# A nanobody against the hydrophobic groove of NCS-1

The site on the calcium-binding protein NCS-1 posed a problem of shape as much as chemistry. Its helices presented aromatic and aliphatic side chains, bordered by polar and charged ones, and a nanobody had to cover that oily surface without crowding it or burying unpaired polar groups. All structures and binding outcomes here were computed from structure predictions, and none was measured.

Target sequence: MGKSQSKLTTEELRELQECTKFDRKELQQWYKGFIKDCPSGELDKPEFQKIYKQFFPFGDPSTFADHVFKVFDANGNGKIEFKEFIVALSVTSRGELEDKLKWAFQLYDIDDNNSITFDEMLSIVDAIYKMVGTMVKLPPDEDTPEKRVTKIFSLMDKDKNGELTFEEFKEGSLKDPTIVQALSLYDGLV

Starting nanobody: QVQLQESGGGLVQAGDSLRLSCAASGRSISTLFVGWFRQAPGKEREFVAASFFGENYADSVKGRFTISRNNAKNTVYLQMNSLKPEDTAVYYCVAAGSFLEFGLLARGDHGYWGQGTQVTVSS

In silico complex, binder last:
């Protein structure tokens, strides 16, 4: 996606239609909005944080937004180009359940080593609690990040090694919708 | 995927109440982030209300407007009380599959927007 383009080319549309669940008209409308917000054609961390701050003004969404940004920034260059943006949006909004679970697993797997440690999940859940602040009243058995992560691991970590593989994460999420709710996957925070 | 149809607008006097409806089809709203936006003549589209992690409102409508939903009817509502002339606008409902998609729709011309429903408040 070059800077100063006002529309996606025919070739770009064909490519994006093949890797997203969006049709041609939707892709052009999303692209128009993306370039209006990011005239350089690239979305950086401060701009991404503004999206979350708009809806969580009484908390601190910066850490959570940074975690989500890392998953969107597939090539790791500190910027989100339109293709990275629209692919992630397609998966999180319109993807099949397994694809959404893969995306969510990447969010929790902070160091990208194909497992989620207790501390990695704790970092993400802590960031969520900081973002929502006092907007949400939590049950006493989940009112701290530690309580929530302990509960999740007790349900999913079958071999009790303190780590979740994608298969354990997927199996637990598919077997018990309550686990998915506890991870806030259906809330679509990302 | 989801199709939305807004209704319930009209011409009313300051101080009156209106209830807007947004009927959804194609997907259940129970799994969606839903909200309302409005656009007054000559102004940019602005956020009004959203239903996620509780209820969120723009400062200009807080305490006067209430967002709600009826999952059995697959319908989103906006109860508007104590209407003011500055509430005059076309009102649009929105439903999104993720918080990020919803937040980006809130920032302007992103995504797909329907016809909306006109609310006119006379002084």
């Amino acid at each position: 996606m070059g800077k100063s383009q006002s529309k996606l080319t025919t070739e770009e549309l064909r490519e994006l239609q093949e890797c997203t669940k969006f049709d041609r008209k939707e892709l052009q409308q999303w692209y128009k909005g993306f370039i209006k917000d990011c005239p350089s054609g690239e979305l950086d961390k401060p701009e991404f944080q503004k999206i979350y701050k708009q809806f969580f003004p009484f908390g601190d969404p910066s850490t959570f937004a940074d975690h989500v940004f890392k998953v969107f920034d597939a090539n790791g260059n500190g910027k989100i180009e339109f293709k990275e943006f629209i692919v992630a949006l397609s998966v999180t909004s319109r993807g099949e359940l397994e694809d959404k679970l893969k995306w969510a697993f990447q969010l929790y797997d902070i160091d990208d080593n194909n497992s989620i440690t207790f501390d990695e999940m704790l970092s993400i859940v802590d960031a969520i609690y900081k973002m929502v602040g006092t907007m949400v009243k939590l049950p006493p058995d989940e009112d701290t990040p530690e309580k929530r992560v302990t509960k999740i691991f007790s349900l999913m970590d079958k071999d009790k090694n303190g780590e979740l593989t994608f298969e354990e994460f997927k199996e637990g999420s598919l077997k018990d919708p309550t686990i998915v709710q506890a991870l806030s996957l259906y809330d679509g925070l990302v | 995927q989801v199709q939305l149809q807004e209704s319930g607008g009209g011409l009313v006097q300051a101080g009156d109440s209106l209830r807007l409806s947004c009927a959804a089809s194609g997907r259940s709203i129970s799994t969606l982030f839903v909200g309302w936006f409005r656009q007054a003549p000559g102004k940019e589209r602005e956020f009004v209300a959203a239903s996620f992690f509780g209820e969120n409102y723009a400062d200009s409508v807080k305490g006067r407007f209430t967002i709600s939903r009826n999952n059995a009817k697959n319908t989103v509502y906006l109860q508007m009380n104590s209407l003011k002339p500055e509430d005059t606008a076309v009102y649009y409902c929105v439903a999104a599959g993720s918080f990020l998609e919803f937040g980006l729709l809130a920032r302007g011309d992103h995504g797909y927007w329907g016809q909306g429903t006109q609310v006119t408040v006379s002084s």

Numbering runs sequentially along each chain and follows no antibody scheme. At the start, the binder's CDR3 lay in the groove, reaching from the target's Trp30 to its C-terminal tail, while CDR2 rested against the target's Phe55 and Phe56. Each trial edited the running best and was compared with it.

## CDR3 and its neighboring loops

In trial 1, with S98G+F99H+G111F, predicted affinity fell sharply. The binder's Ser98 had hydrogen-bonded to the target's Ser93, its Phe99 had lain against the target's Tyr52, Phe55, Phe56 and Leu189, and its Gly111 had grazed the target's Gln29 and Trp30. The variant could not be placed reliably. A polar histidine among hydrophobic partners was a plausible cause, but the edits were not separated.

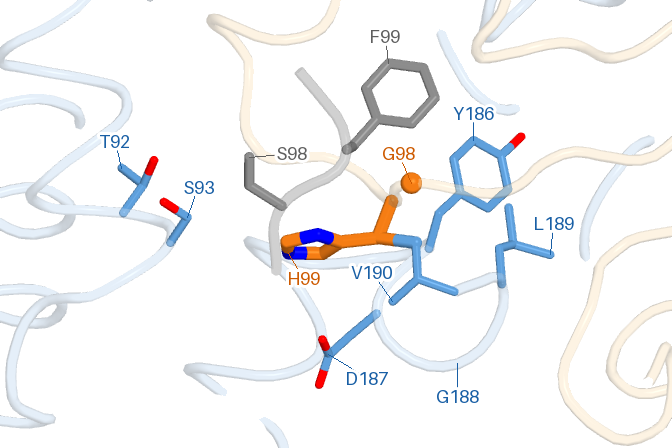
F99H and S98G near the target's Thr92, Ser93, Gly188 and Leu189, with old side chains gray, new ones orange and target residues blue. These views use one predicted model apiece and draw its polar contacts as dashes; the discussion ignores those that don't recur across predictions.

The short version for trial 2, F33I+F99L, was worse predicted binding. Both edits replaced rings with smaller aliphatic groups, at CDR1 position 33 against the target's Gly188 and at position 99 in the aromatic cluster. Lost surface may have mattered, though no dependable pose emerged to show it.

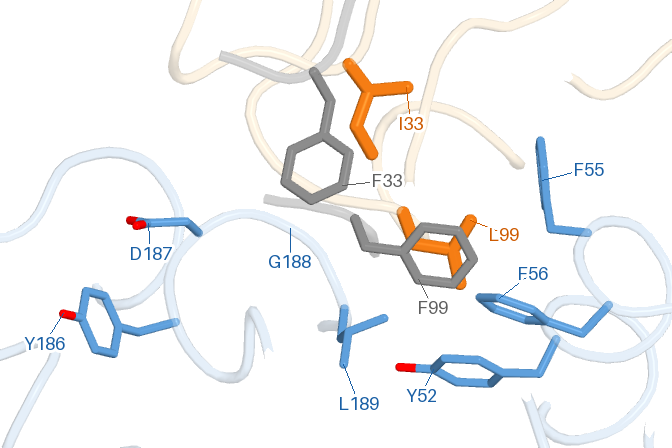
F99L and F33I with the target's Tyr52, Phe55, Phe56, Gly188 and Leu189.

For trial 3, F53L+L104F, the predicted binding verdict was favorable. The binder's Leu53 kept the target's Phe56 and Val136 but released Leu189. Its Phe104 retained the target's Trp30, Ile51 and Phe85 and also reached Leu43 and Phe48, suggesting that a ring filled this pocket more completely than leucine. Both edits were carried forward.

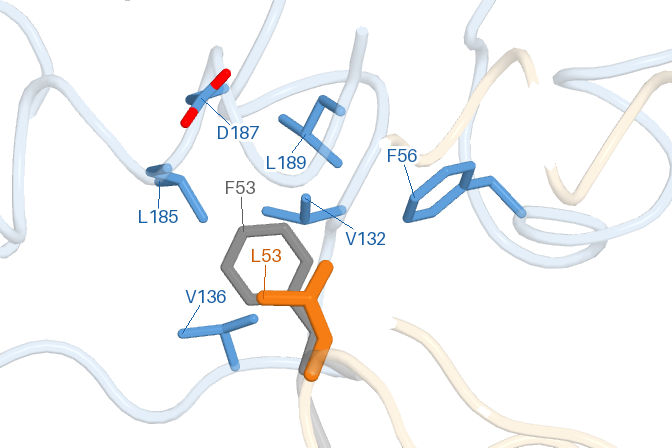
F53L beside the target's Phe56, Val132, Val136 and Leu189.

With F52L+L105M+H110G in trial 4, affinity was predicted to rise. The binder's Leu52 held the target's Phe55 but lost Phe56, its Met105 only brushed the target's Trp30, and removing its His110 gave up a hydrogen bond to the target's Asp37. These losses did not explain the gain. Resettling may have helped, since the binder's Leu53 reached the target's Val132 and its Asn56 bonded to the backbone of the target's Phe55. All three edits were kept.

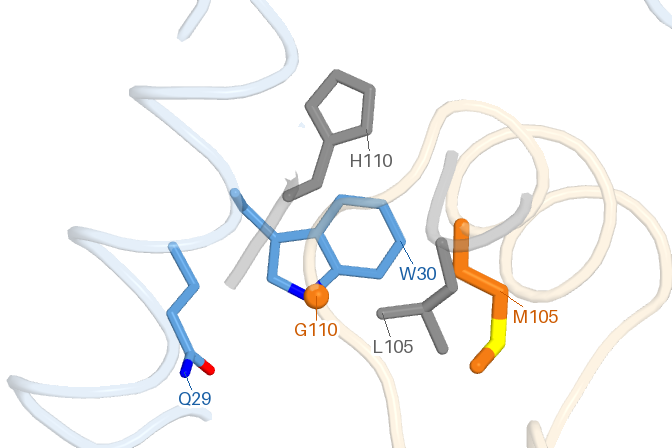
H110G and L105M near the target's Gln29 and Trp30, with the old binder laid onto the new pose.

## Along the target's Thr92, Tyr52 and Phe55

Trial 5, L53M+S98V+M105L, came down to much weaker expected binding, with no trustworthy pose. The binder's Leu53 had sat among the target's Phe56, Val132, Val136 and Leu185, and its Ser98 against the target's Thr92 and Ser93. Valine removed a hydroxyl beside those polar residues, a possible cost, while Leu105 simply restored the starting residue.

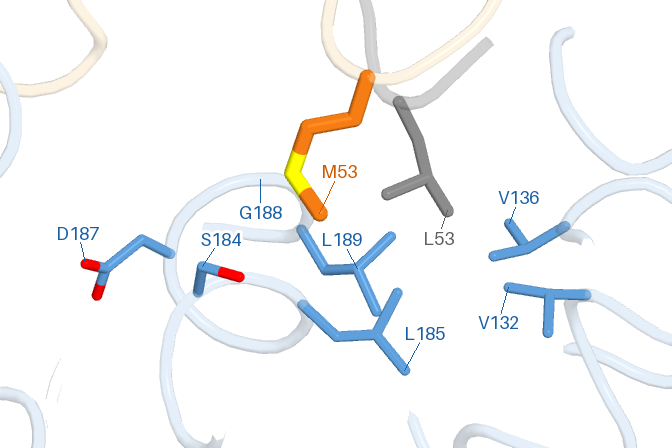
L53M near the target's Val132, Val136 and Leu185, with the variant laid onto the earlier design's pose.

The computed verdict on trial 6, G103F+Y112F, was strongly unfavorable. The binder's Phe103 settled against the target's Ile51 and Phe55, which glycine had only skimmed, but its neighbor Phe104 lost the target's Phe48. Binder position 112 lost its hydroxyl and its hydrogen bond to the target's Arg94. The new ring may have crowded the loop, though either edit could have been responsible.

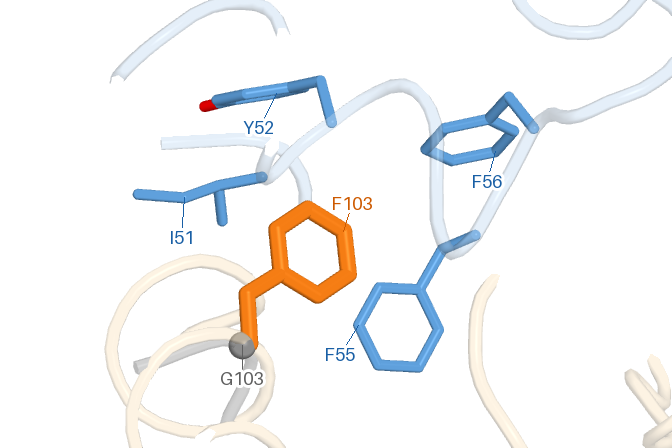
G103F against the target's Ile51, Tyr52, Phe55 and Phe56.

With F99L alone in trial 7, predicted affinity dropped steeply. Leucine kept the target's Tyr52, Phe56 and Leu189 and made a backbone hydrogen bond to Gly188, but lost Phe55 and Val190. The binder's Leu100 also slipped off the target's Tyr52. In this background, the smaller side chain apparently left the aromatic wall poorly covered.

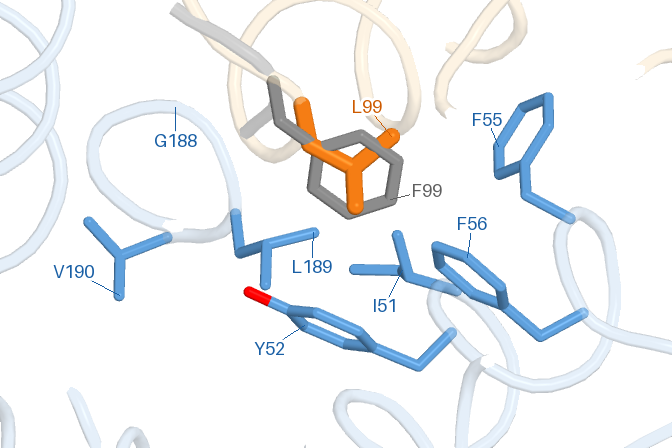
F99L among the target's Tyr52, Phe55, Phe56, Leu189 and Val190.

In brief, trial 8, N56Q+F99L+G103L, meant better modelled binding. The binder's Leu99 now touched neither Tyr52 nor Phe55 of the target, but its new Leu103 covered both. In CDR2, Gln56 exchanged asparagine's hold on the target's Phe55 for contact with the target's Met135. Since F99L alone had been costly, the accompanying edits compensated, most plausibly because Leu103 took over the vacated surface. This became the running best.

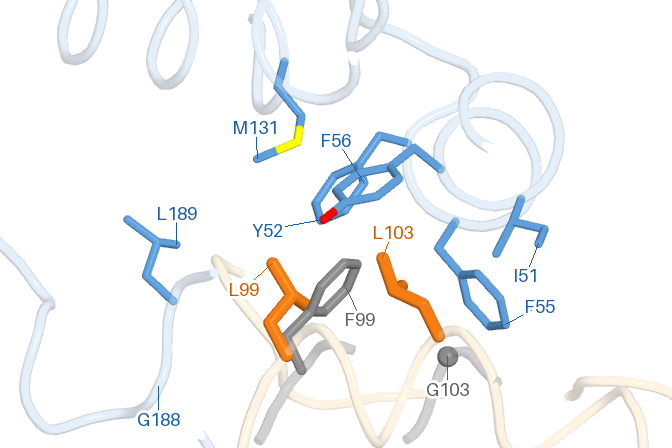
F99L and G103L with the target's Tyr52, Phe55, Phe56 and Leu189.

For trial 9, G97M+L103Q, the modelled effect on binding was unfavorable. The binder's Met97 made almost no contact. Its Gln103 hydrogen-bonded to the target's Asp37 and touched Ile51 and Phe55, but left Tyr52. The pose shifted, breaking a salt bridge from the binder's Glu44 to the target's Lys36. An amide was probably a poor substitute for leucine against aromatic rings.

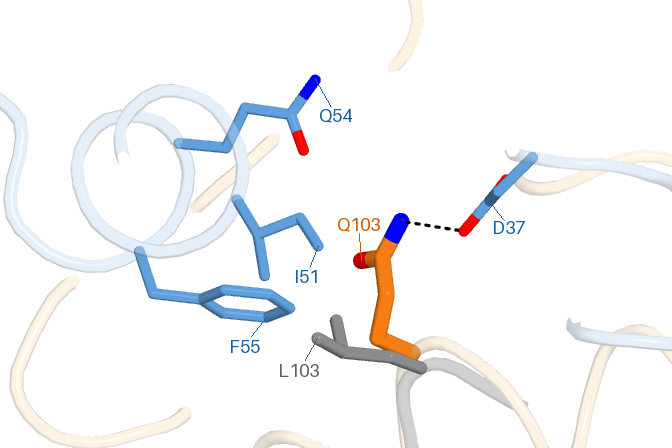
L103Q near the target's Asp37, Ile51 and Phe55, with the old binder laid onto the new pose.

## The Phe48 pocket and the groove's edges

Given F104I+R107N+Y112H in trial 10, affinity was expected to decrease greatly. The binder's Ile104 touched the target's Trp30, Ile51 and Phe85 but fell short of Leu43 and Phe48. Its Asn107 traded arginine's salt bridge with the target's Asp37 for a hydrogen bond to Gln54, and its His112 missed the target's Arg94. An underfilled pocket was consistent with trial 3, but the polar losses could also have contributed.

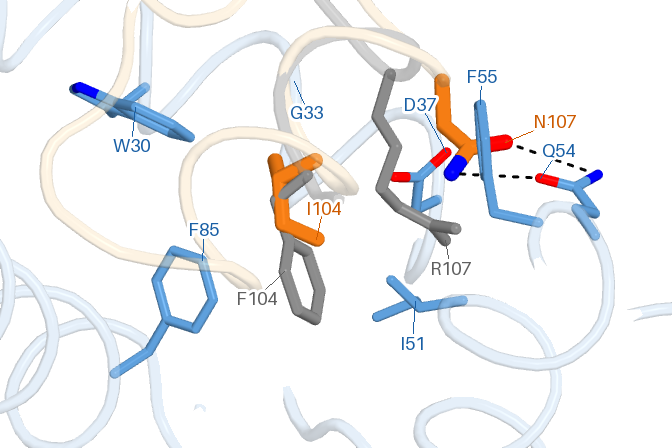
F104I and R107N with the target's Trp30, Asp37, Ile51, Gln54 and Phe85.

The upshot of trial 11, Q56M+S98N, was far weaker predicted binding. The binder's Met56 kept the target's Met135 and added Phe55 and Pro57. Its Asn98 bonded to the backbone of the target's Thr92 but lost serine's close fit against Thr92, Ser93 and Gly188. That made position 98 the likelier source of the decline, although it was not tested alone.

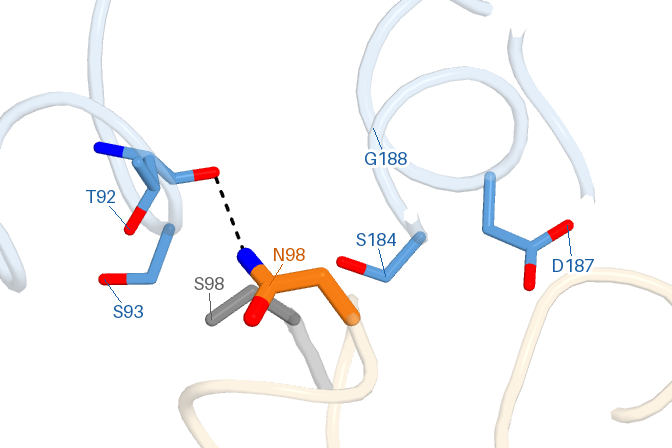
S98N beside the target's Thr92, Ser93 and Gly188.

On trial 12, L53E+S98T+G108Y, the predicted verdict was neutral. The binder's Tyr108 spread across the target's Trp30, Gly33, Phe34, Asp37 and Phe85. Meanwhile, its Glu53 put a charge against the target's Val132 and Val136, and its Thr98 kept only the target's Gly188. Gains and costs may have cancelled, and the running best stood.

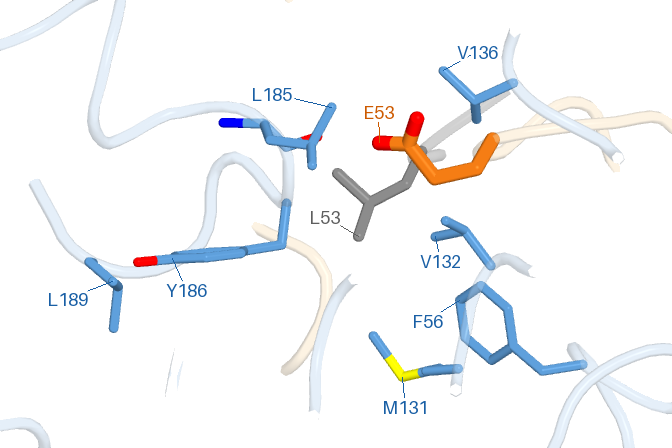
L53E near the target's Phe56, Val132, Val136 and Leu189.

With Q56L in trial 13, computed affinity stayed about level. The binder's side chain moved from the target's Met135 to Phe55 and Pro57. Exchanging one patch of surface for another apparently gained nothing, so glutamine remained.

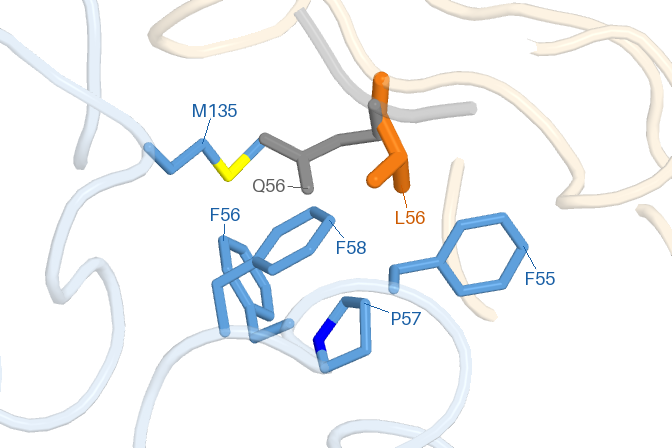
Q56L beside the target's Phe55, Pro57 and Met135.

## The C-terminal half of CDR3

Put simply, trial 14, A106L, was predicted to improve binding. The binder's alanine had scarcely reached the target's Phe55, whereas leucine rested against it, probably burying more of the ring. Elsewhere, the binder's Leu52 regained the target's Phe56 as its Leu99 let go, and its Tyr112 lost the hydrogen bond to the target's Arg94, which therefore seemed dispensable. The edit was carried forward.

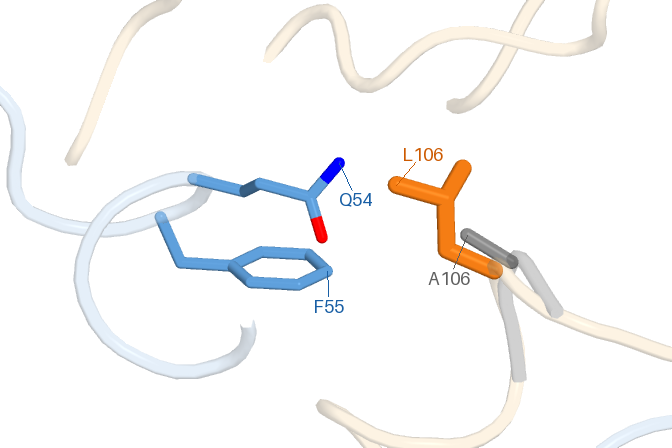
A106L next to the target's Gln54 and Phe55.

For trial 15, D59I+G97Q+F104W, the modelled binding verdict was neutral. The binder's Ile59 added the target's Pro57 to its contact with Phe58, and its Gln97 met the target's Ser93. Its Trp104 kept the target's Leu43, Phe48, Ile51 and Phe85 but lost Trp30, while its Arg107 and Asp109 lost polar links to the rim. The pocket seemed to accept a larger ring, but the set was not kept.

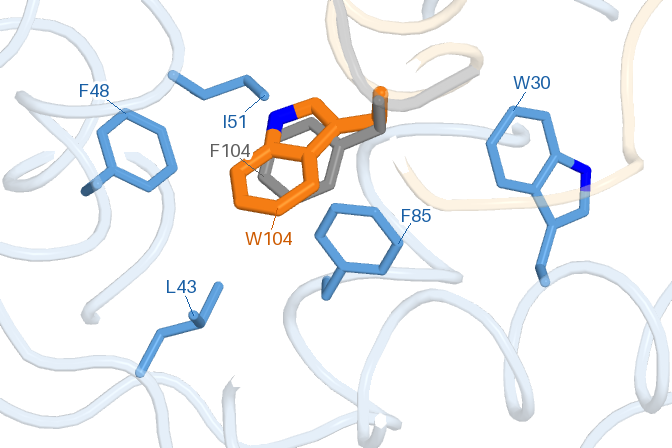
F104W among the target's Trp30, Leu43, Phe48, Ile51 and Phe85.

With D109I in trial 16, predicted affinity decreased sharply. The binder's Asp109 had touched the target's Gln29 and formed a salt bridge with Lys32. Isoleucine lay against the target's Trp30 and Gly33 instead, and the pose shifted, costing framework contacts with the target's Phe55 and Lys36. The Lys32 bridge had also vanished in trial 15 without a net penalty, so the displacement may have mattered more than the lost charge pair.

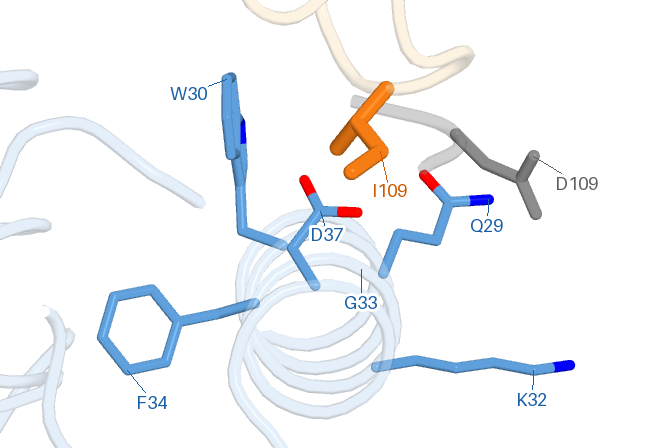
D109I near the target's Gln29, Trp30, Lys32 and Gly33.

## What the target wants

The best design came from trial 14 and carried F52L+F53L+N56Q+F99L+G103L+L104F+L105M+A106L+H110G. It was predicted to bind far better than the start, with a confidently modelled interface.

Final nanobody: QVQLQESGGGLVQAGDSLRLSCAASGRSISTLFVGWFRQAPGKEREFVAASLLGEQYADSVKGRFTISRNNAKNTVYLQMNSLKPEDTAVYYCVAAGSLLEFLFMLRGDGGYWGQGTQVTVSS

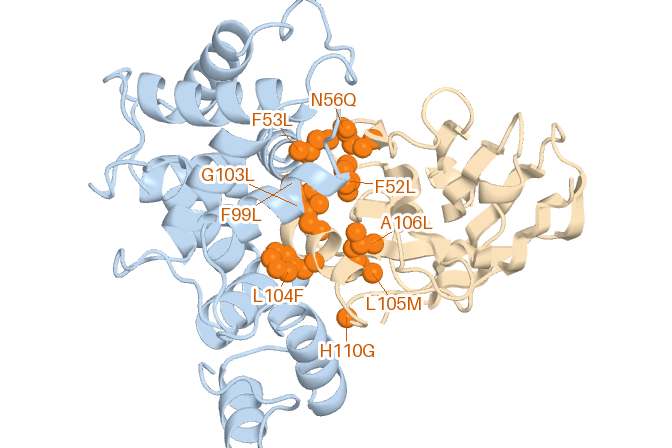
The final complex, with the target pale blue, the binder pale orange and side chains that differ from the start as orange spheres.

The predictions favored a hydrophobic CDR3 sized to the groove. Binder position 104 appeared to need an aromatic ring reaching the target's Leu43 and Phe48, alongside the unedited binder Leu100 against the target's Phe72 and Leu89. The target's Tyr52 and Phe55 called for nonpolar cover, supplied by the binder's Leu103, with its Phe102 and Leu106 also on Phe55. In CDR2, leucines at 52 and 53 sat against the target's Phe56, while position 56 accepted glutamine or leucine.

At the rim, the predictions favored aspartate over isoleucine at binder position 109 and a small hydroxyl side chain at 98, where only the threonine variant escaped a large loss. The binder's Arg107 also remained, hydrogen-bonded to the target's backbone. The predictions argued against shrinking the binder's Phe99 without replacing its coverage and, less certainly because those edits came in groups, against phenylalanine or glutamine at 103 and isoleucine at 104.